# Fitting an antibody to a DUF732 protein

How does an antibody hold a surface where greasy side chains, exposed backbone and charges of both signs lie close together? It has to cover the nonpolar parts while giving each polar group it buries a substitute for water. That is the problem posed by this site on a DUF732 domain-containing protein from Mycobacteriaceae.

Our target has this sequence: MKYLVGIMLSLAAGAVASATPAAASEDEFVREMQTRYAFLTDGQLRAEGAKICSVLGGGTPASDAVGMVREDLGVSISAAGEIVSAAVVQLGC

We start from this antibody Fv: VH: EVQLVQSGAEVKKPGASVKVSCKASGYTFTGYLMHWVRQAPGQGLEWIGGINPKFGRAVYRRKFQGRVTMTADTSTSTVYMELSSLRSEDTAVYYCARESPHDGLDVWGQGTLVTVSS VL: DVQVTQSPSSLSASVGDRVTITCRSSQSIYNSFSDGSLSWYLHKPGKAPQLLIYEVSNRESGVPDRFSGSGSGTDFTLTISSLQPEDFATYYCMQVYGNLYTFGQGTKVEIK

Computed backbone of the complex, before any changes:
């Protein structure tokens, strides 16, 4: 199953949702990631999501952001990649 | 050298609990997830659960939820797995294994035989 | 839960044979930022399992180049290009998806 096409169609609706309060989209990111990666707390994911958006907005390549997340959260590169991807999609970074 | 050294073999009666330790050395203990995997006689490998030693949070396979507890002691670089309400089908070799940055389980303990018999 | 099925369950082969083991999963492991989370292990009686292949196709350090991995989506393959006497063992794939770590049931390779 290809992951990208279904997500991109949902992003059109997500772009409308980005007009909602930032706390609501942050809450959804945390819920989704915590469900998939219960090794991490809500607080850890919330802080890391903000950090991802900060470094990407500052021009850091996505591959370096993945390395940062792996180090910060003590998770695999695969898990870190999914967390960065979810932050981009759901937090709009 | 990266090593995982497990506690010794255990013999238990049905209904008892067992606690197996896994001492890590040669790497930054809190930088890697740690997993427990078992193999019962004549069976394949079975993932039990894992723990993030940095935060002390564990995730368990649903089958073991409620019977297994994993903990980490960062001061001794040791993880523990406790399995309660033991049954004969819990007889197995129990391994700890470190998850590499690239998702493989790259370092394994030597295994701990747990025998459950009346 | 994710289901991971290996094929065949066992096989018998001669030294020098090309051996192929497949792993099929009920859950696709495509990831927009990684090339999947499937690994292969060798397990001999009385020994700890040994990582052979990580992230579908990458050989772990020290693993001979006769071992290779391939595949995508739900279908993955471990190939031993020229079977050696030391390669008799049980082989396992393992899929990682979020909190789900799932081994295949194993493939026993016997050297004739």
């Amino acid at each position: 199953m290809k992951y990208l096409v279904g997500i991109m169609l949902s992003l059109a609706a997500g772009a409308v949702a980005s007009a909602t309060p930032a706390a609501a989209s942050e809450d959804e990111f945390v819920r989704e990631m915590q469900t998939r990666y219960a090794f991490l707390t809500d607080g850890q994911l919330r802080a890391e999501g903000a950090k991802i958006c900060s470094v990407l907005g500052g021009g850091t390549p996505a591959s370096d952001a993945v390395g940062m997340v792996r180090e910060d959260l003590g998770v695999s590169i695969s898990a870190a990649g999914e967390i960065v991807s979810a932050a981009v999609v759901q937090l709009g970074c | 050298e990266v090593q995982l050294v497990q506690s010794g073999a255990e013999v238990k009666k049905p209904g008892a609990s067992v606690k197996v330790s896994c001492k890590a050395s040669g790497y930054t203990f809190t930088g890697y997830l740690m997993h427990w995997v078992r193999q019962a006689p004549g069976q394949g490998l079975e993932w039990i659960g894992g723990i993030n030693p940095k935060f002390g949070r564990a995730v368990y396979r649903r089958k073991f939820q409620g019977r297994v507890t994993m903990t980490a002691d960062t001061s001794t670089s040791t993880v523990y797995m406790e399995l309660s309400s033991l049954r004969s089908e819990d007889t197995a070799v129990y391994y700890c294994a470190r998850e590499s940055p690239h998702d493989g389980l790259d370092v394994w303990g030597q295994g701990t035989l747990v025998t459950v018999s009346s | 839960d994710v289901q991971v099925t290996q094929s065949p369950s066992s096989l018998s082969a001669s030294v020098g044979d090309r051996v192929t083991i497949t792993c099929r999963s009920s859950q696709s492991i495509y990831n927009s930022f990684s090339d999947g989370s499937l690994s292969w292990y060798l397990h001999k009686p009385g020994k700890a399992p040994q990582l052979l292949i990580y992230e579908v196709s990458n050989r772990e350090s020290g693993v001979p180049d006769r071992f290779s991995g391939s595949g995508s989506g739900t279908d993955f393959t471990l190939t031993i290009s020229s079977l050696q006497p030391e390669d008799f063992a049980t082989y396992y794939c393992m899929q990682v998806y979020g909190n789900l770590y799932t081994f295949g049931q194993g493939t026993k390779v016997e050297i004739k």

All structures here are predicted, and every verdict on binding is computed from their interfaces rather than measured. H: and L: mark the antibody's heavy and light chains, each numbered sequentially, and target residues have no prefix. Each mutant is made from, and compared with, the best design so far, which we call the template.

## The F39 loop and the helix around G81

We begin with I to V at position H:51 and V to Q at position H:59. H:I51 only grazes F39, while H:V59 rests against A38 and F39.

By the model, this mutant is far less likely to bind, and it has no reliable pose. A polar amide may suit that nonpolar patch poorly, but we cannot separate the two replacements.

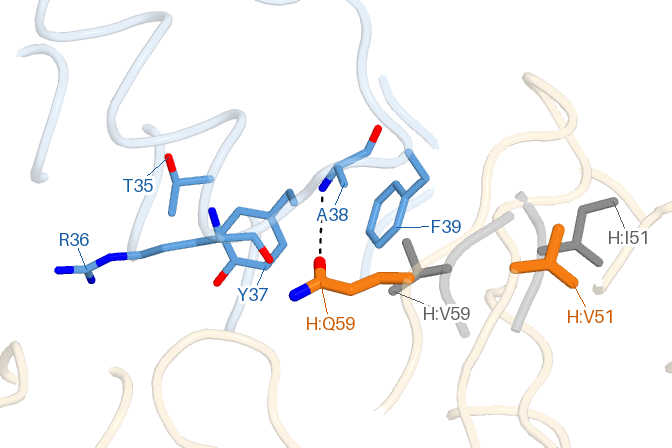
V to Q at position H:59 and I to V at position H:51 near A38 and F39, with old side chains gray, new ones orange and target residues blue. Dashes in these pictures mark polar contacts in a single prediction; the text follows the consensus of the predictions, so the two can differ.

Next comes F to W at position L:33, where phenylalanine lies against G81 and S85.

The mutant ranks better and becomes the template. Tryptophan touches A62, V66 and G81, and hydrogen bonds to S85 and the G81 backbone. Glycine leaves room on a helix surface, and the indole probably fills it well while offering an NH that phenylalanine lacks.

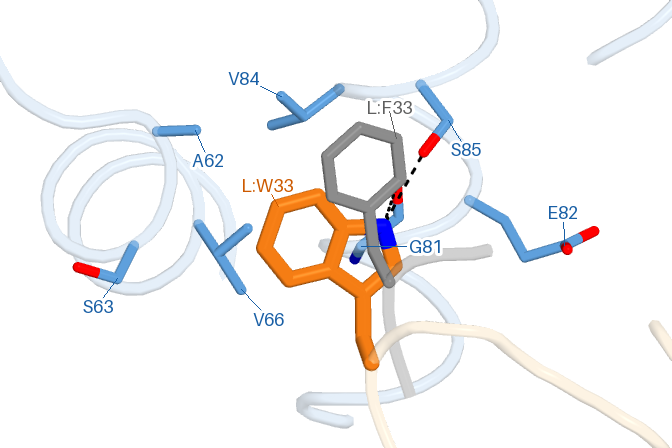
F to W at position L:33, with A62, V66, G81 and S85.

Now we pair R to K at position H:57 with S to L at position L:37. The arginine leans on F39 and T41, and the serine just brushes S78.

The ranking is far better, so both replacements stay. H:K57 keeps those contacts and adds a hydrogen bond to the A38 backbone, while L:L37 settles against S78. Elsewhere, H:N52 gains a bond to the F39 backbone and H:D103 one to S78. The fit seems to improve in two places, though neither replacement can claim sole credit.

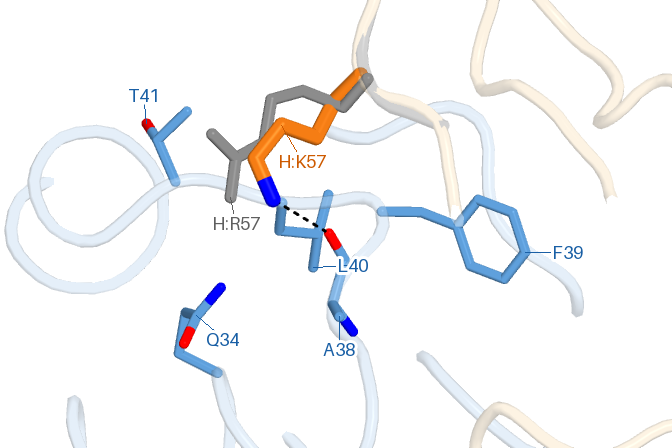
R to K at position H:57, with A38, F39 and T41.

## Around L73 and S78

Consider F to S at position H:55 with S to Y at position L:32. H:F55 nestles among L40, Q44 and L73, whereas L:S32 hardly reaches S85.

This pair ranks far worse, and the model cannot place it with confidence. Losing the ring between two leucines is a plausible cause, although the bulky tyrosine could also interfere.

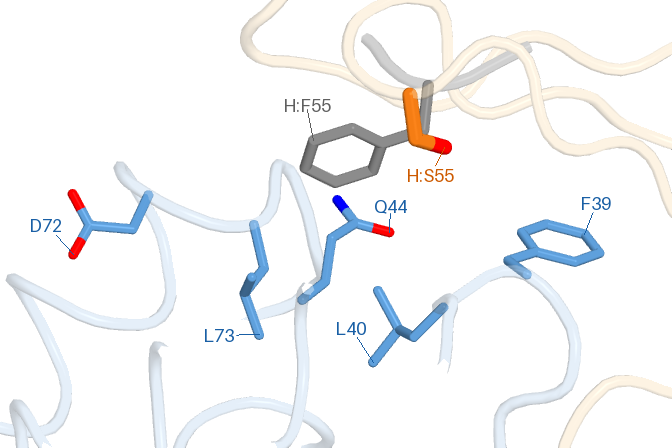
F to S at position H:55, with L40, Q44 and L73.

The next mutant carries D to H at position H:103 and N to S at position L:31. The aspartate hydrogen bonds to S76 and S78, and the asparagine to E82.

Binding becomes far less likely, by the model, with no trustworthy pose to inspect. Histidine may be a poor substitute for a carboxylate serving two hydroxyls, and serine may be too short to do the asparagine's job.

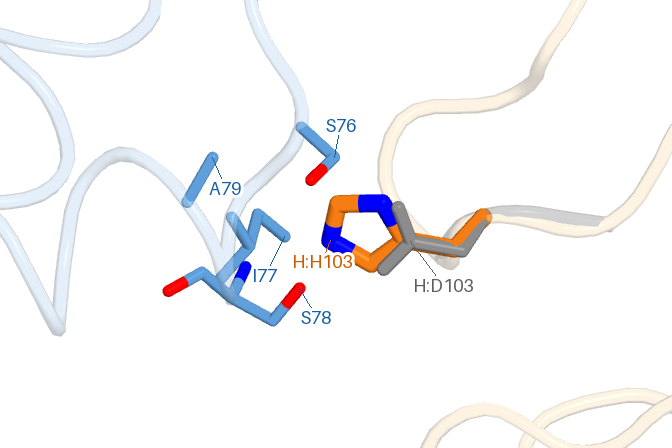
D to H at position H:103, overlaid on the template's pose beside S76 and S78.

What about K to R at position H:54? The lysine lies along D72 and hydrogen bonds to the backbone of E71 and D72.

The ranking hardly moves, so we keep the template. Arginine retains both D72 contacts, loses the E71 bond and touches L73. Apparently either long, positive donor will serve.

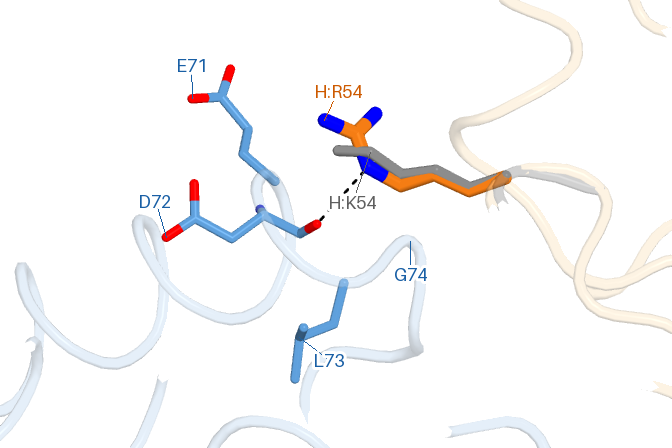
K to R at position H:54, with E71, D72 and L73.

We turn to H to W at position H:102 and S to T at position L:32. The old residues only skim I77 and S85, respectively.

The result is roughly a tie, and the template stands. Tryptophan presses against I77, while threonine finds no lasting contact. Meanwhile H:N52 loses its F39 backbone bond, and L:W33 loses its V66 contact and G81 bond, so gains and losses may cancel.

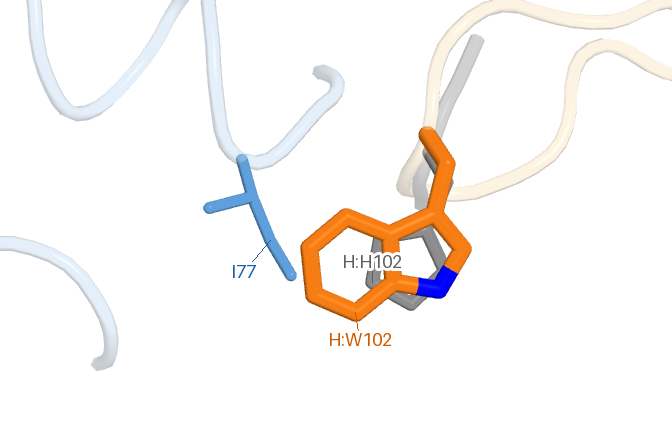
H to W at position H:102, with I77.

## The G81 patch, the F39 loop and the target's arginines

Here we combine I to F at position H:51 with W to M at position L:33. The isoleucine scarcely meets F39; the tryptophan covers V66, S78 and G81 and bonds to S85 and the G81 backbone.

The model finds this mutant far less likely to bind and offers no dependable pose. Methionine lacks the indole's broad face and NH, which may matter, but a larger residue at H:51 could also disturb its own loop.

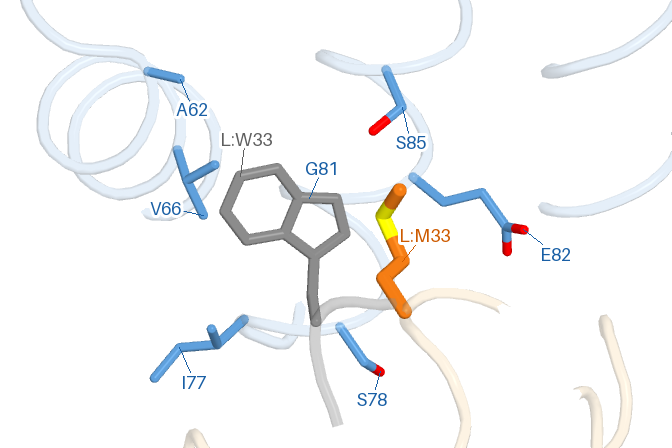
W to M at position L:33, overlaid on the template's pose near V66, G81 and S85.

Now take P to K at position H:101. Proline sits against R70 and I77, and its backbone hydrogen bonds to that of I77.

This mutant ranks far worse. The backbone bond survives, but lysine touches R70 and brings a like charge close to it. H:N52 also loses its F39 backbone bond, and H:K57 its T41 contact. Repulsion in this particular pose may contribute.

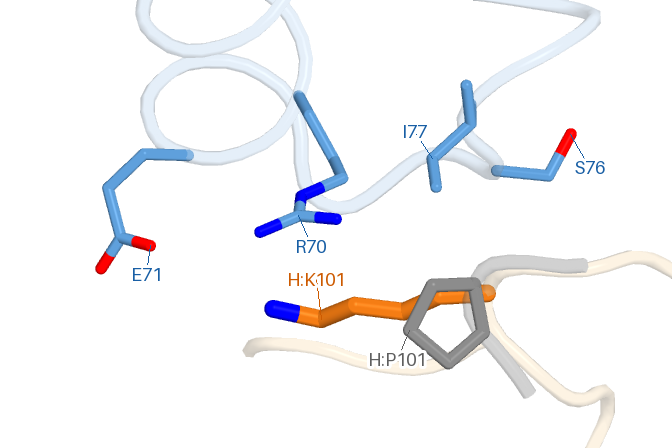
P to K at position H:101, with R70 and I77.

Two replacements restore starting residues: K to R at position H:57 and W to F at position L:33. The lysine contacts A38, F39 and T41, and the tryptophan spans V66, S78, G81 and S85.

The result is a far worse ranking. Arginine actually adds contacts with L40, but phenylalanine touches only G81 and E82, without hydrogen bonds, and H:N52 loses its F39 backbone bond. This fits the earlier preference for tryptophan and suggests that L:L37, still present, cannot sustain the gains alone.

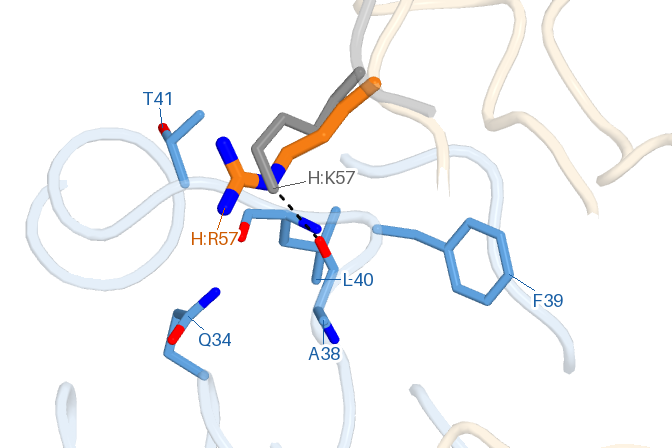
K to R at position H:57, with A38, F39, L40 and T41.

Next, P to K at position H:101 comes with Y to D at position L:97. Proline contacts R70 and I77 as before, and the tyrosine only grazes R36.

By the model, this mutant is more likely to bind, and it becomes the template. L:D97 forms a salt bridge with R36. H:K101 keeps the proline's contacts, this time without the close approach of like charges. Since lysine alone ranks far worse on the same template, the aspartate makes the difference, probably through its charge pairing.

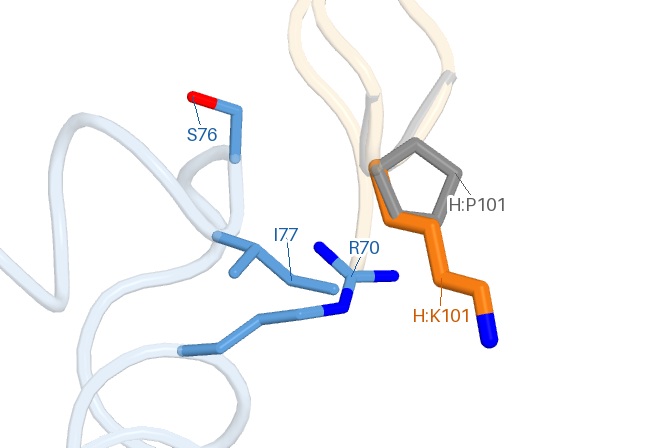
P to K at position H:101, with R70, S76 and I77.

## The backbone of F39 and L73

We move to N to L at position H:52 and K to M at position H:57. Both old residues touch F39; the asparagine bonds to the backbone of F39 and L73, and the lysine to that of A38.

This combination ranks far worse and yields no convincing pose. The new side chains are similar in size but cannot donate hydrogen bonds, so they may leave target carbonyls without partners.

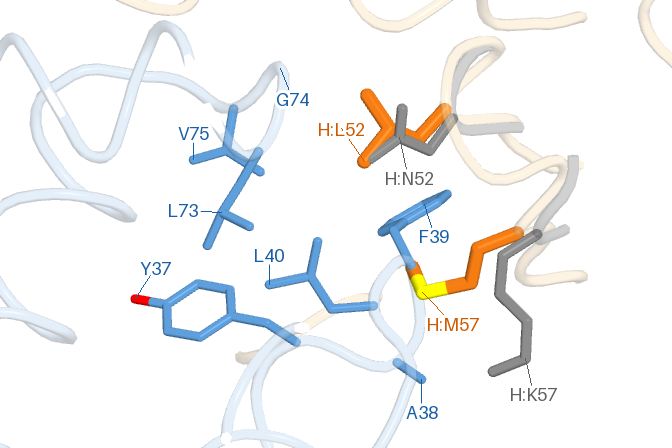
N to L at position H:52 and K to M at position H:57, overlaid on the template's pose near A38, F39 and L73.

Another mutant has N to F at position H:52 and K to W at position H:101. The asparagine bridges F39 and L73, while the lysine lies against R70 and I77.

Predicted binding is far less likely, and the pose is uncertain. Losing the asparagine's bonds would explain both mutants at H:52, though neither isolates it, and two large rings could simply crowd the site.

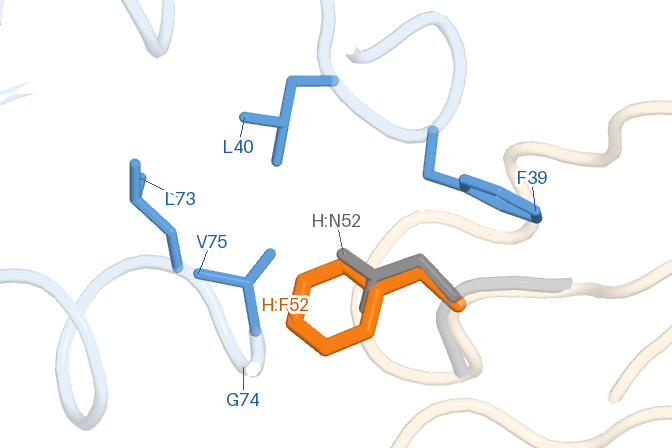
N to F at position H:52, overlaid on the template's pose near F39 and L73.

## The loops facing R36, R70 and S78

On the light chain we try I to V at position L:29 and S to T at position L:34. The old residues make glancing contact with R36 and S78, respectively.

The mutant ranks about level and is not carried forward. Valine still only brushes R36, while threonine sits more fully against S78. These marginal positions seem to tolerate conservative changes.

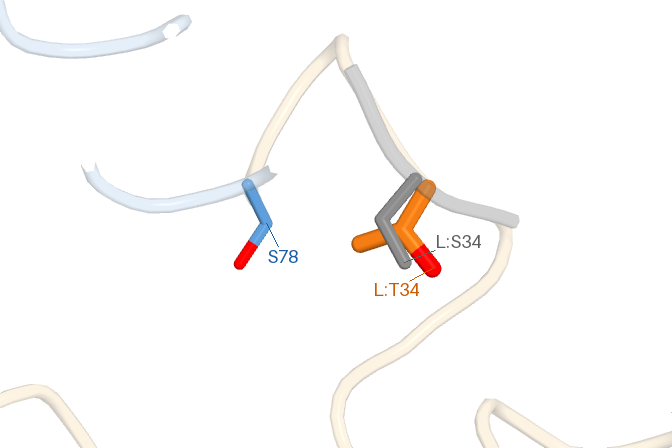
S to T at position L:34, with S78.

Then comes G to N at position H:31, where glycine hydrogen bonds to R70 through its backbone.

The model rates binding about as likely as before, and the template stays. Asparagine makes the same bond, presumably because it needs no particular side chain.

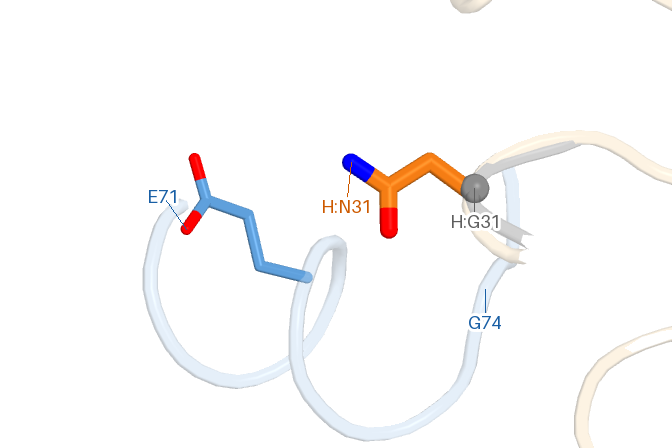
G to N at position H:31, with E71 and G74.

Consider N to Y at position L:31. In this template, the asparagine rests on S78 and bonds to its backbone.

The mutant ranks far worse, with no reliable placement. Here a single replacement is responsible, and the likely reason is that tyrosine cannot fit where the compact amide makes its bond.

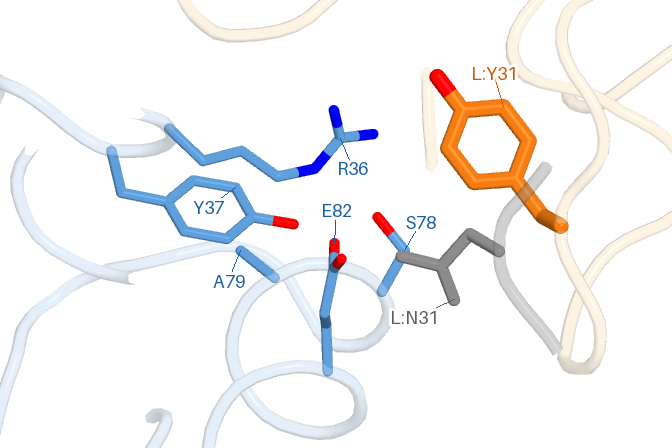
N to Y at position L:31, overlaid on the template's pose near S78, A79 and E82.

Now we pair S to H at position L:34 with G to I at position L:98. Serine lightly touches S78, and glycine skims R36, Y37 and F39.

This one ranks worse. Histidine still hardly meets S78, while isoleucine gains contact with R36 and Y37. However, H:D103 loses its S78 bond, and L:N31 trades its packing and backbone bond there for a bond to the side chain. Added bulk may unsettle this polar network.

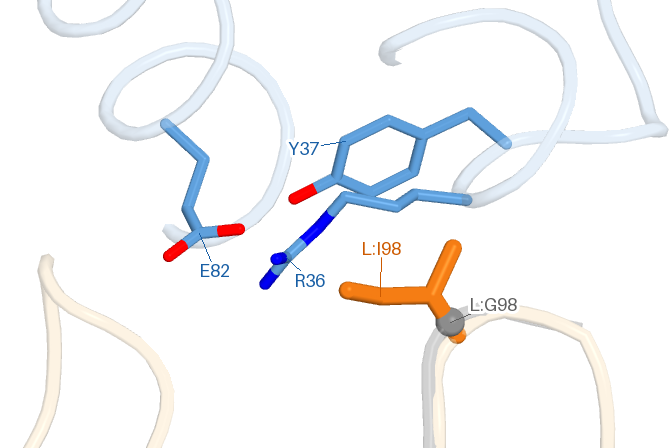
G to I at position L:98, with R36, Y37 and E82.

## The interface as a whole

The best design is the template that introduces L:D97: VH: EVQLVQSGAEVKKPGASVKVSCKASGYTFTGYLMHWVRQAPGQGLEWIGGINPKFGKAVYRRKFQGRVTMTADTSTSTVYMELSSLRSEDTAVYYCARESKHDGLDVWGQGTLVTVSS VL: DVQVTQSPSSLSASVGDRVTITCRSSQSIYNSWSDGLLSWYLHKPGKAPQLLIYEVSNRESGVPDRFSGSGSGTDFTLTISSLQPEDFATYYCMQVDGNLYTFGQGTKVEIK

It ranks far better than the start and differs from it by H:K57, H:K101, L:W33, L:L37 and L:D97. Its interface is predicted with confidence, though real binding remains untested.

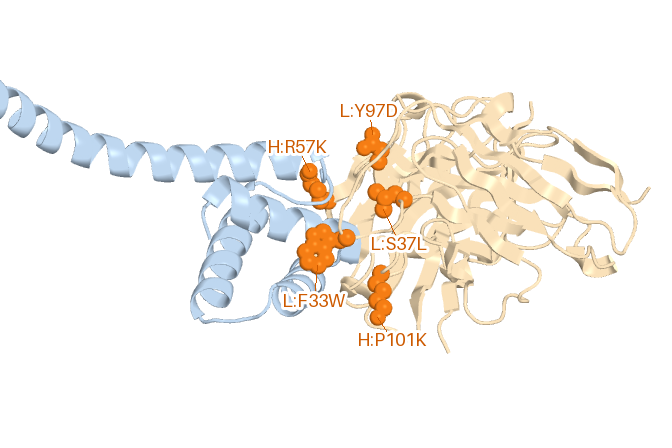
The final complex, with the target pale blue, the binder pale orange and side chains that differ from the start as orange spheres.

So what does this target want? Around F39 and L73, the predictions favor nonpolar cover from H:F55 and H:V59, alongside the unvaried H:L33 and L:Y101. They also favor donors for exposed backbone: asparagine at H:52, lysine at H:57, and lysine or arginine at H:54, with the unvaried L:N99 bonding around R36. Much of this evidence comes from paired replacements, so individual contributions remain uncertain.

Around S78, the predictions favor compact polar residues, H:D103 and L:N31. The clearest individual gains come from tryptophan at L:33, over G81, and aspartate at L:97, opposite R36. At H:101 they accept proline, but lysine only in the company of that aspartate. They disfavor stripping away aromatic cover, exchanging hydrogen bond donors for greasy side chains, and forcing bulk into the polar contacts around S78.